Fv variants against proteasome assembly chaperone 3

Target, proteasome assembly chaperone 3 from Leotiomycetes: MENQREIITKPIELSFPLPLAPETQVRVQLTIRAKYILLYLTTTSIGDTSVLPPLGSFVYALPDRINTTQTISTPLCQNEYSIDLTTRLAKIFARKSQKPVYVGNSISFASAGMGGTSEEEIEGLRMIVGTVMKEIDSHESSA

Starting Fv, with heavy (HC) and light (LC) chains each numbered sequentially: VH: QITLKESGPTLVKPTQTLTLTCTVSGFSLTRYRDHWIRQPPGKALEWLGVIGYAGKTYYNAAFMSRLTITKDNSKNQVVLTMNNMDPVDTATYYCARSDGDSFYFSYWGQGTLVTVSS VL: DIQMTQSPSSLSASVGDRVTITCKASQDIFAFLAWYQQKPGKAPKLLIYDAADRYTGVPDRFSGSGYGTDFTFTISSLQPEDIATYFCQQDEQIPFTFGQGTKLEIK

Here is the predicted structure of the unmutated complex.
């Protein structure tokens, strides 16, 4: 069963530009295993060589076995600016996949910061959630 | 203790301009987005627009030709201006805050009923 | 614009009953759906966000589920204080849109 072994052991790597800020690339690394999902998210900017990226947040989320519509989350490393989004994504993916999910996130929307544009944030979040969910659904279909 | 309170006129004549002020407390307008939402009597809520912490605005296309949202961070005030009022604009007007990277509304003002009639 | 359609428009139930309200989006909104309670003369109160997460201080009897276009809100054991109108809201894209509401009466 070569395909099963490759899917289990090989991380899925994706990248795409933000539609309203194309100089910014969203980078996704997704590892789907029998017992858990590991997701890393970050952004990179073309031509920005003088700024170290901020430390991201890392969140663990677990579906509640008794009440499957609920999730429990625990921050493992938190950054003030990314903890809320990271927790939100971890809980959404844990509930949908019904697996423990680890999300590491250092995404920085180009104009989002502490009050970025609603359109850039919405479109970026939509693309991330949609892209990751398609990969999770595809993996579950072949398992 | 996060609070939002709408103030302004409760009666406006057709064609006049409505100006409502949302006064906030317990949070900074430099860190959170503020929205205006209205509810005509007996009808669904309608989202009107948002002003971000950096001052950028987005409006519902149905209202954008006559709608302006501004703010004064030092006064903790967000101002809604809506031109050319019509009786169909009779509604309770709310200001609301969304949290983090979300656009659901965890904090609402009490609302103010604005009646548009001759 | 994304249209949000609730069912039923009204319902009557007894204390202790399980109540279910549905919300359908006209296009995929993933999990970006919230549920609100509104009592007469009051501002809406957030109960559920991201389709299934209870907001702080919301009793366990309130729950939500769904993904994509079809969403469900449930009160597991109806209490007298739950008389209100309940409605959904999508926060996937501008303009953010609301369902027309479900009026809940207790009999």
């Amino acid at each position: 069963m070569e395909n099963q072994r490759e899917i289990i052991t090989k991380p899925i790597e994706l990248s795409f530009p933000l539609p309203l800020a194309p100089e910014t690339q969203v980078r996704v690394q997704l590892t789907i295993r029998a017992k858990y999902i590991l997701l890393y998210l970050t952004t990179t900017s073309i031509g920005d060589t003088s700024v170290l990226p901020p430390l991201g947040s890392f969140v663990y989320a677990l579906p509640d076995r008794i009440n499957t519509t609920q999730t429990i989350s625990t921050p493992l490393c938190q950054n003030e600016y990314s903890i809320d989004l990271t927790t939100r994504l971890a809980k959404i993916f844990a509930r949908k996949s019904q697996k423990p999910v680890y999300v590491g996130n250092s995404i920085s929307f180009a104009s989002a910061g502490m009050g970025g544009t609603s359109e850039e944030e919405i479109e970026g979040l939509r693309m991330i959630v949609g892209t990751v969910m398609k990969e999770i659904d595809s993996h579950e279909s072949s398992a | 203790q996060i609070t939002l309170k709408e103030s302004g006129p409760t009666l406006v004549k057709p064609t006049q301009t409505l100006t409502l002020t949302c006064t906030v407390s317990g949070f900074s307008l430099t860190r959170y987005r503020d929205h205006w939402i209205r509810q005509p009597p007996g009808k669904a809520l309608e989202w009107l627009g948002v002003i971000g912490y950096a001052g950028k605005t987005y409006y519902n296309a149905a209202f954008m030709s006559r709608l302006t949202i501004t703010k004064d961070n030092s006064k903790n005030q967000v101002v809604l201006t809506m031109n050319n009022m019509d009786p169909v604009d009779t509604a309770t007007y709310y200001c609301a805050r969304s949290d983090g990277d979300s656009f659901y509304f965890s904090y609402w003002g009490q609302g103010t009923l604005v009646t548009v009639s001759s | 614009d994304i249209q949000m359609t609730q069912s039923p428009s009204s319902l009557s139930a007894s204390v202790g009953d399980r109540v279910t309200i549905t919300c359908k989006a006209s296009q995929d909104i993933f999990a970006f759906l919230a549920w609100y309670q509104q009592k007469p003369g009051k501002a809406p109160k957030l109960l559920i966000y991201d389709a299934a997460d209870r907001y702080t201080g919301v009793p366990d009897r309130f729950s939500g589920s769904g993904y994509g276009t079809d969403f469900t809100f449930t009160i597991s054991s109806l209490q007298p204080e739950d008389i209100a109108t309940y409605f959904c809201q999508q926060d996937e894209q501008i303009p953010f849109t609301f369902g027309q509401g479900t009026k809940l009466e207790i009999k």

Every structure and every effect on binding here is computed, and none is measured.

Step 1. HC Tyr58Lys + LC Phe30Arg is far less likely to bind than the start, by the model. HC Tyr58, in CDR-H2, hydrogen-bonds to target Thr117 and rests against Glu119, while LC Phe30, in CDR-L1, covers target Arg126, Val129 and Gly130. The variant cannot be placed reliably. Losing the rings or bringing a positive charge near target Arg126 could be responsible. The start remains the current lead.

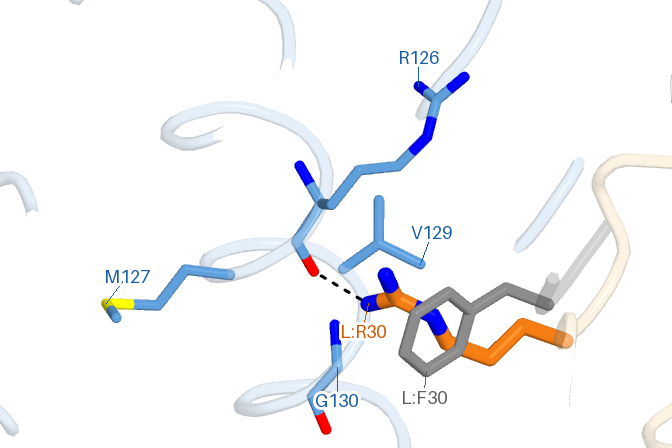
LC Phe30Arg, with the old side chain gray, the new one orange, and target Arg126, Met127, Val129 and Gly130 blue. Here and below, any dashes link polar atoms that lie close in one sampled model; a bond that most other predictions lack is treated as absent in the text.

Step 2. For HC Arg33Lys + LC Asp50Tyr, predicted affinity is much lower. In the current lead, HC Arg33 (CDR-H1) forms a salt bridge with target Glu121, and LC Asp50 (CDR-L2) forms one with target Arg88. The new binding geometry is uncertain, but lysine has less reach than arginine and tyrosine lacks the negative charge, so either pairing may suffer. Both changes are dropped.

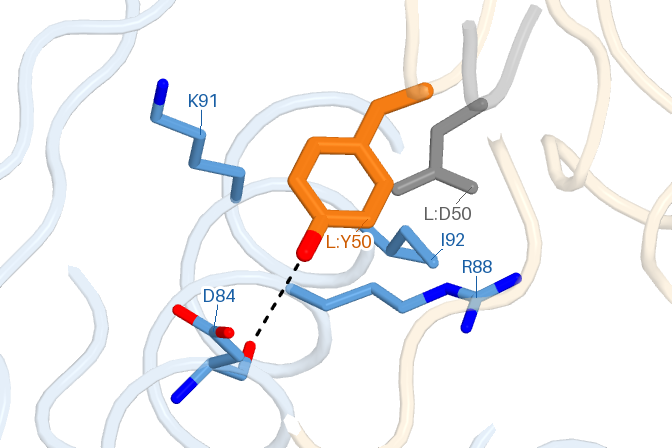
LC Asp50Tyr beside target Asp84, Arg88, Lys91 and Ile92.

Step 3. HC Lys56Ile + LC Glu92Ala is expected to be a much stronger binder and becomes the current lead. HC Ile56 (CDR-H2) only grazes target Thr117, which the lysine lay against. LC Ala92 (CDR-L3) gives up a salt bridge to target Arg126 and just brushes that residue and Ile122. HC Tyr53 also loses its hydrogen bond to the target Gly116 backbone. These losses do not explain the gain, and neither change can be credited alone.

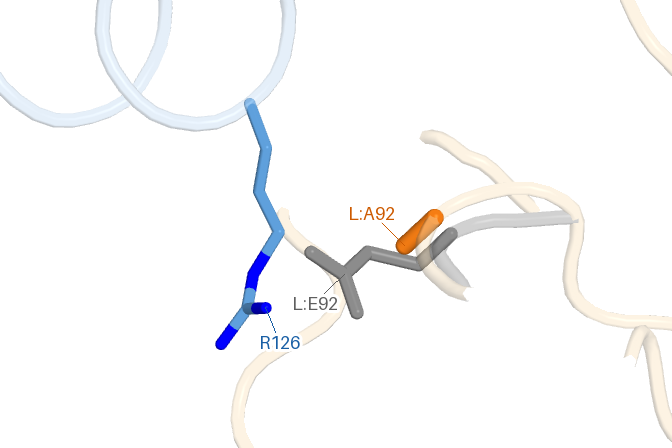
LC Glu92Ala beside target Arg126.

Step 4. LC Phe32Ile is computed to be strongly unfavorable. The CDR-L1 phenylalanine spans target Arg88, Leu125 and Val129, all in helices, whereas isoleucine reaches only Leu125. A short, branched side chain probably cannot cover the surface that the flat ring does. LC Phe32 stays.

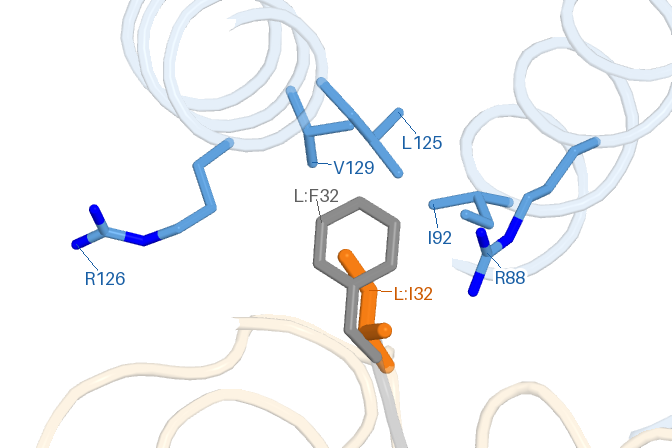
LC Phe32Ile among target Arg88, Ile92, Leu125, Arg126 and Val129.

Step 5. With LC Phe32Met, predicted affinity is lower than the current lead's. Methionine keeps contact with target Leu125 and Val129 but misses Arg88, and new hydrogen bonds elsewhere do not compensate. Its greater reach may explain why it costs less than isoleucine. The ring is again retained.

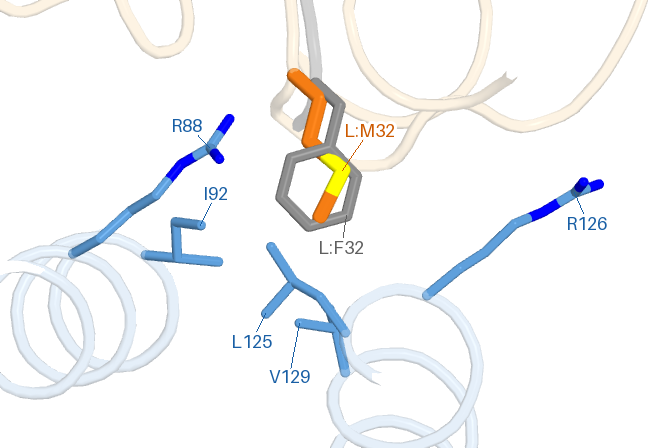
LC Phe32Met among target Arg88, Ile92, Leu125, Arg126 and Val129.

Step 6. By the model, HC Arg33Asn + LC Ala92Asp is far less likely to bind. HC Arg33 lies along target Gly116 and Thr117 and pairs with Glu121, a salt bridge that short, neutral asparagine cannot make. LC Asp92 puts an acid back where step 3 removed one. With no trustworthy structure for the variant, the cause stays open, and the pair is discarded.

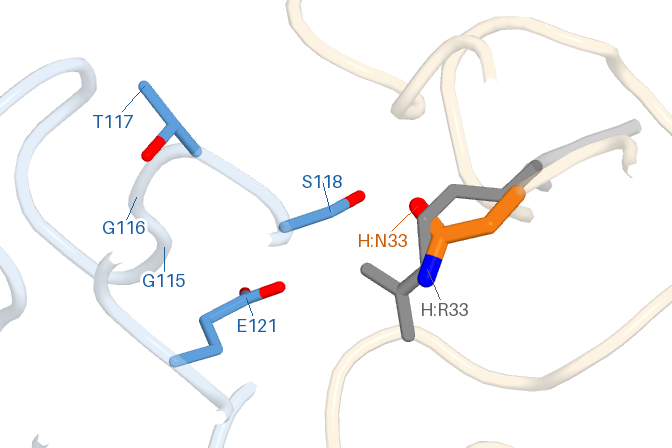
HC Arg33Asn near target Gly115, Gly116, Thr117, Ser118 and Glu121.

Step 7. HC Gly52Leu + LC Phe30Arg is expected to be a much weaker binder and is not kept. HC Gly52 (CDR-H2) has no stable target contact, and the variant has no dependable placement. Leucine may crowd the loop, or arginine may be repelled by target Arg126. LC Arg30 also appears in step 1, which makes it suspect without isolating it.

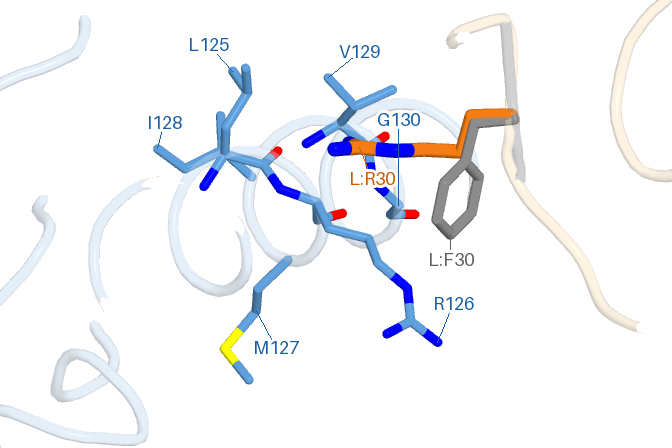
LC Phe30Arg, laid onto the earlier design's pose, with target Leu125 through Gly130.

Step 8. LC Phe30Leu is computed to be favorable and joins the current lead. Leucine covers the same target residues as the ring: Arg126, Val129 and Gly130. Elsewhere, LC Arg54 gains contact with target Gln70, and LC Asp53 loses a salt bridge to target Lys91. The smaller side chain may fit the helix more easily, though the contacts give no clear reason.

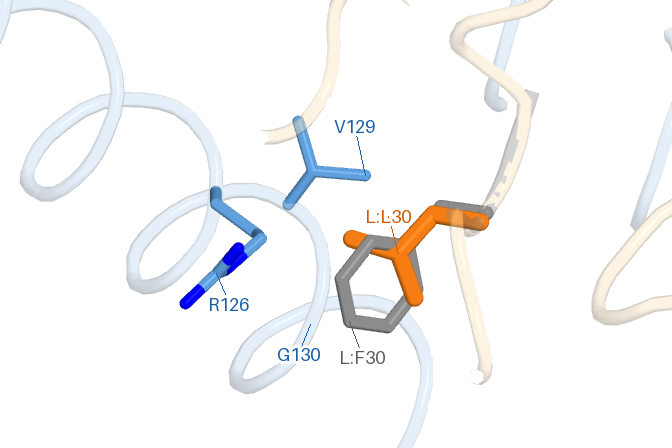
LC Phe30Leu against target Arg126, Val129 and Gly130.

Step 9. HC Gly52Asn + HC Tyr58Asp has higher predicted affinity, and both changes enter the current lead. HC Asn52 adds a hydrogen bond to the target Gly116 backbone. HC Asp58 trades tyrosine's bond to target Thr117 for one to the Ser118 backbone, although it sits near the like-charged Glu119. Short polar side chains seem to suit this exposed main chain where loop meets helix, but their separate shares are unknown.

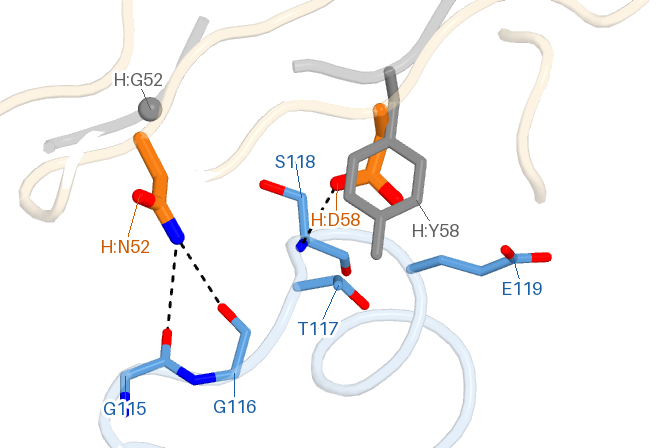
HC Gly52Asn + HC Tyr58Asp along target Gly115 through Glu119.

Step 10. HC Asp58Asn + LC Leu30Glu leaves predicted affinity about the same. HC Asn58 hydrogen-bonds to the backbone of target Glu119 as well as Ser118 and removes the like-charge pairing. LC Glu30 keeps only target Val129 of leucine's contacts, while LC Gln27 and Asp28 gain hydrogen bonds to target Arg126. Gains and losses may balance, and the current lead stands.

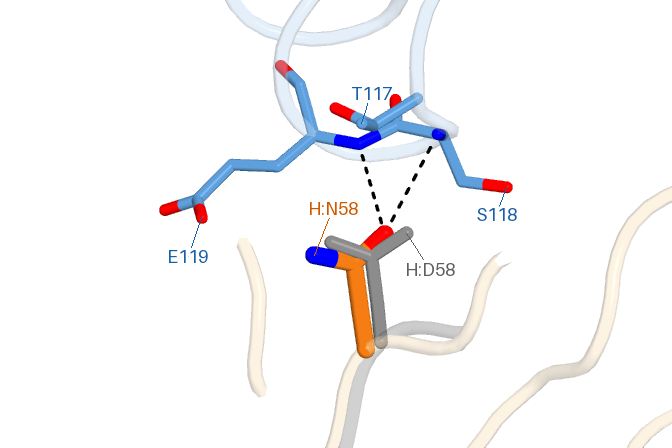
HC Asp58Asn beside target Thr117, Ser118 and Glu119.

Step 11. HC Asp58Asn + LC Ala92Trp is less likely to bind, by the model. HC Asn58 makes the same backbone bonds as in step 10. LC Trp92 leans on target Arg126, replacing alanine's backbone hydrogen bond, and LC Leu30 loses its hold on target Arg126, Val129 and Gly130. The bulky indole plausibly displaces the leucine. Neither change is kept.

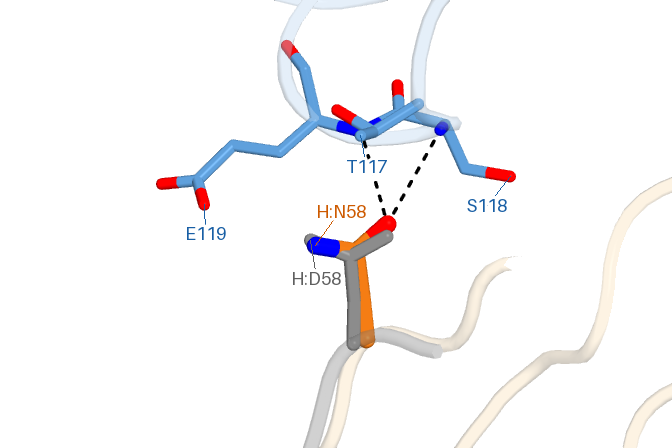
HC Asp58Asn with target Thr117, Ser118 and Glu119.

Step 12. HC Asp101Ile is computed to be roughly neutral. This CDR-H3 position keeps its contact with target Leu85 and its backbone hydrogen bond to Arg88, and isoleucine additionally reaches target Phe109, Glu121 and Leu125. The wider contact brings no evident benefit, so the current lead keeps aspartate.

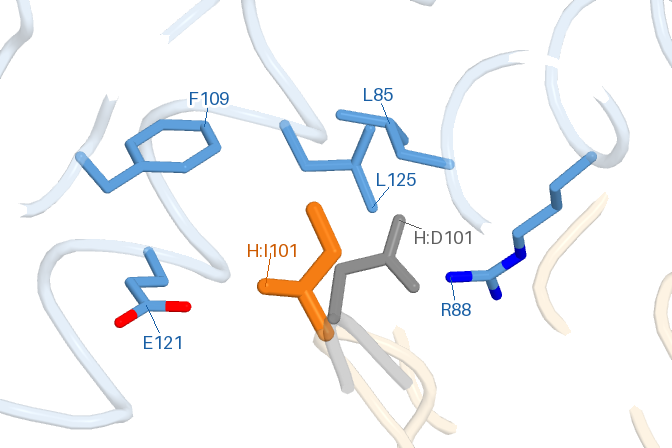
HC Asp101Ile among target Leu85, Arg88, Phe109, Glu121 and Leu125.

Step 13. With HC Asp58Asn alone, predicted affinity is essentially unchanged. Asparagine bonds to the backbone of target Ser118 and Glu119, while HC Arg33 loses its hydrogen bond to target Ser118. Aspartate stays, although its charge appears to matter little. This result points to LC Trp92 as the likely cause of the loss in step 11.

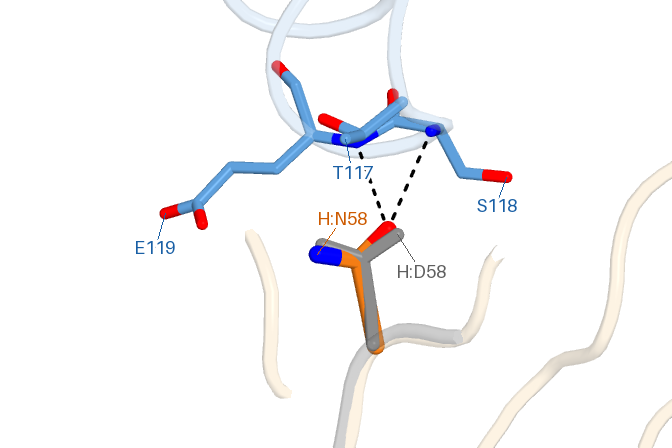
HC Asp58Asn near target Thr117, Ser118 and Glu119.

Step 14. HC Asp58Asn + HC Asp101Ala is expected to bind about as well as the current lead and is not adopted. HC Asn58 repeats its backbone bonds, and HC Ala101 still touches target Leu85 and keeps the backbone hydrogen bond to Arg88. Aspartate, isoleucine and alanine fare alike, suggesting that the side chain at HC 101 contributes little.

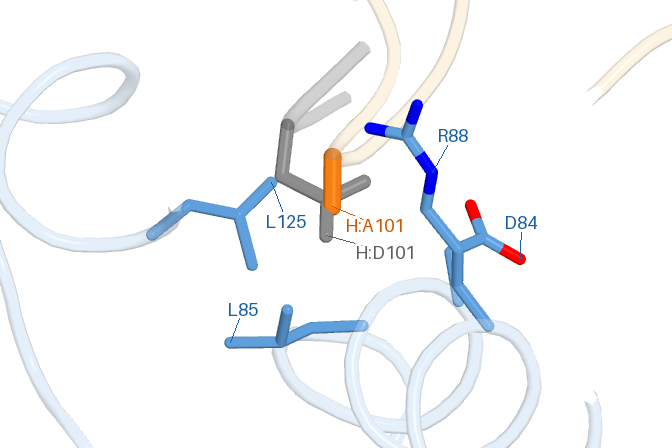
HC Asp101Ala among target Asp84, Leu85, Arg88 and Leu125.

Step 15. By the model, HC Tyr53His + HC Ile56Gln is about as likely to bind as the current lead. HC Tyr53 only skims target Glu121, and histidine makes no lasting contact. HC Ile56 lies against target Gly116 and Thr117; glutamine keeps Thr117 and hydrogen-bonds to the target Met114 backbone. This part of CDR-H2 seems tolerant, and neither change is carried forward.

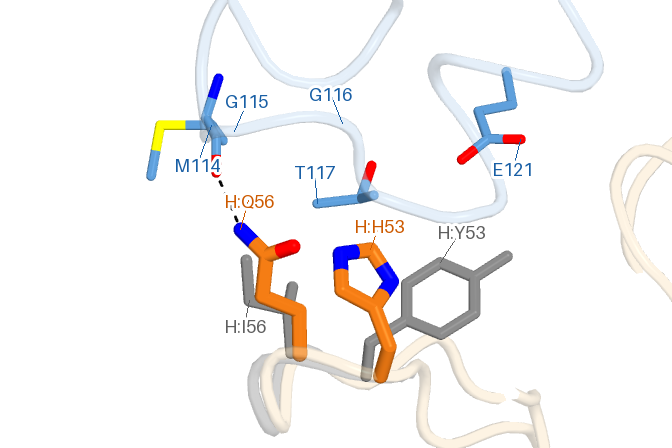
HC Tyr53His + HC Ile56Gln near target Met114, Gly115, Gly116, Thr117 and Glu121.

Step 16. HC Phe103Ser makes little difference to predicted affinity. The CDR-H3 ring rests on target Ser118 and Ile122, while serine scarcely reaches Ile122. HC Arg33 gains packing against target Ser118, which may compensate in part, but the contacts do not fully explain why the ring is dispensable. The current lead is unchanged.

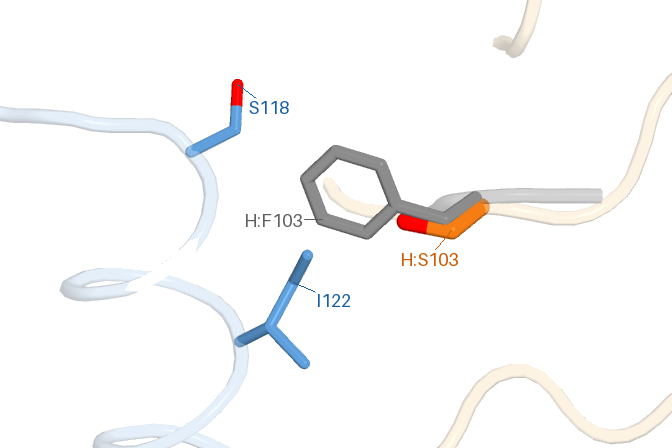
HC Phe103Ser beside target Ser118 and Ile122.

The best design is the lead from step 9, carrying HC Gly52Asn + HC Lys56Ile + HC Tyr58Asp + LC Phe30Leu + LC Glu92Ala. It is expected to be a much stronger binder than the start, and its interface is modelled with confidence.

Final sequence: VH: QITLKESGPTLVKPTQTLTLTCTVSGFSLTRYRDHWIRQPPGKALEWLGVINYAGITDYNAAFMSRLTITKDNSKNQVVLTMNNMDPVDTATYYCARSDGDSFYFSYWGQGTLVTVSS VL: DIQMTQSPSSLSASVGDRVTITCKASQDILAFLAWYQQKPGKAPKLLIYDAADRYTGVPDRFSGSGYGTDFTFTISSLQPEDIATYFCQQDAQIPFTFGQGTKLEIK

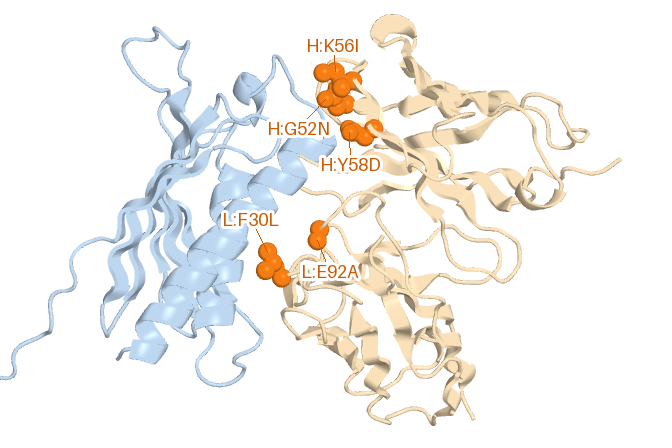
The whole final complex, with the target pale blue, the binder pale orange, and side chains that differ from the start as orange spheres.

Against this target, the predictions favor hydrophobic cover over the helical surface around Leu125 and Val129. The clearest preference is phenylalanine at LC 32, which also reaches target Arg88; methionine is poorer and isoleucine much poorer. At LC 30, leucine is preferred to phenylalanine, and glutamate appears tolerated. Nearby, small alanine seems to suit LC 92.

Along target Gly116 to Glu119, they favor short polar side chains that bond to the backbone: asparagine at HC 52 together with aspartate or asparagine at HC 58. Uncharged isoleucine or glutamine serves at HC 56, while HC 53, 101 and 103 tolerate the replacements tried.

The favored design also matches the target's charges, with HC Arg33 against Glu121, LC Asp50 and Asp91 against Arg88, and LC Asp53 against Arg95, though none of these is tested alone. The predictions argue against losing the LC 32 ring and, on the evidence of paired changes, against replacing HC Arg33 or LC Asp50. The same caution applies to arginine at LC 30, tryptophan or aspartate at LC 92, leucine at HC 52 and lysine at HC 58.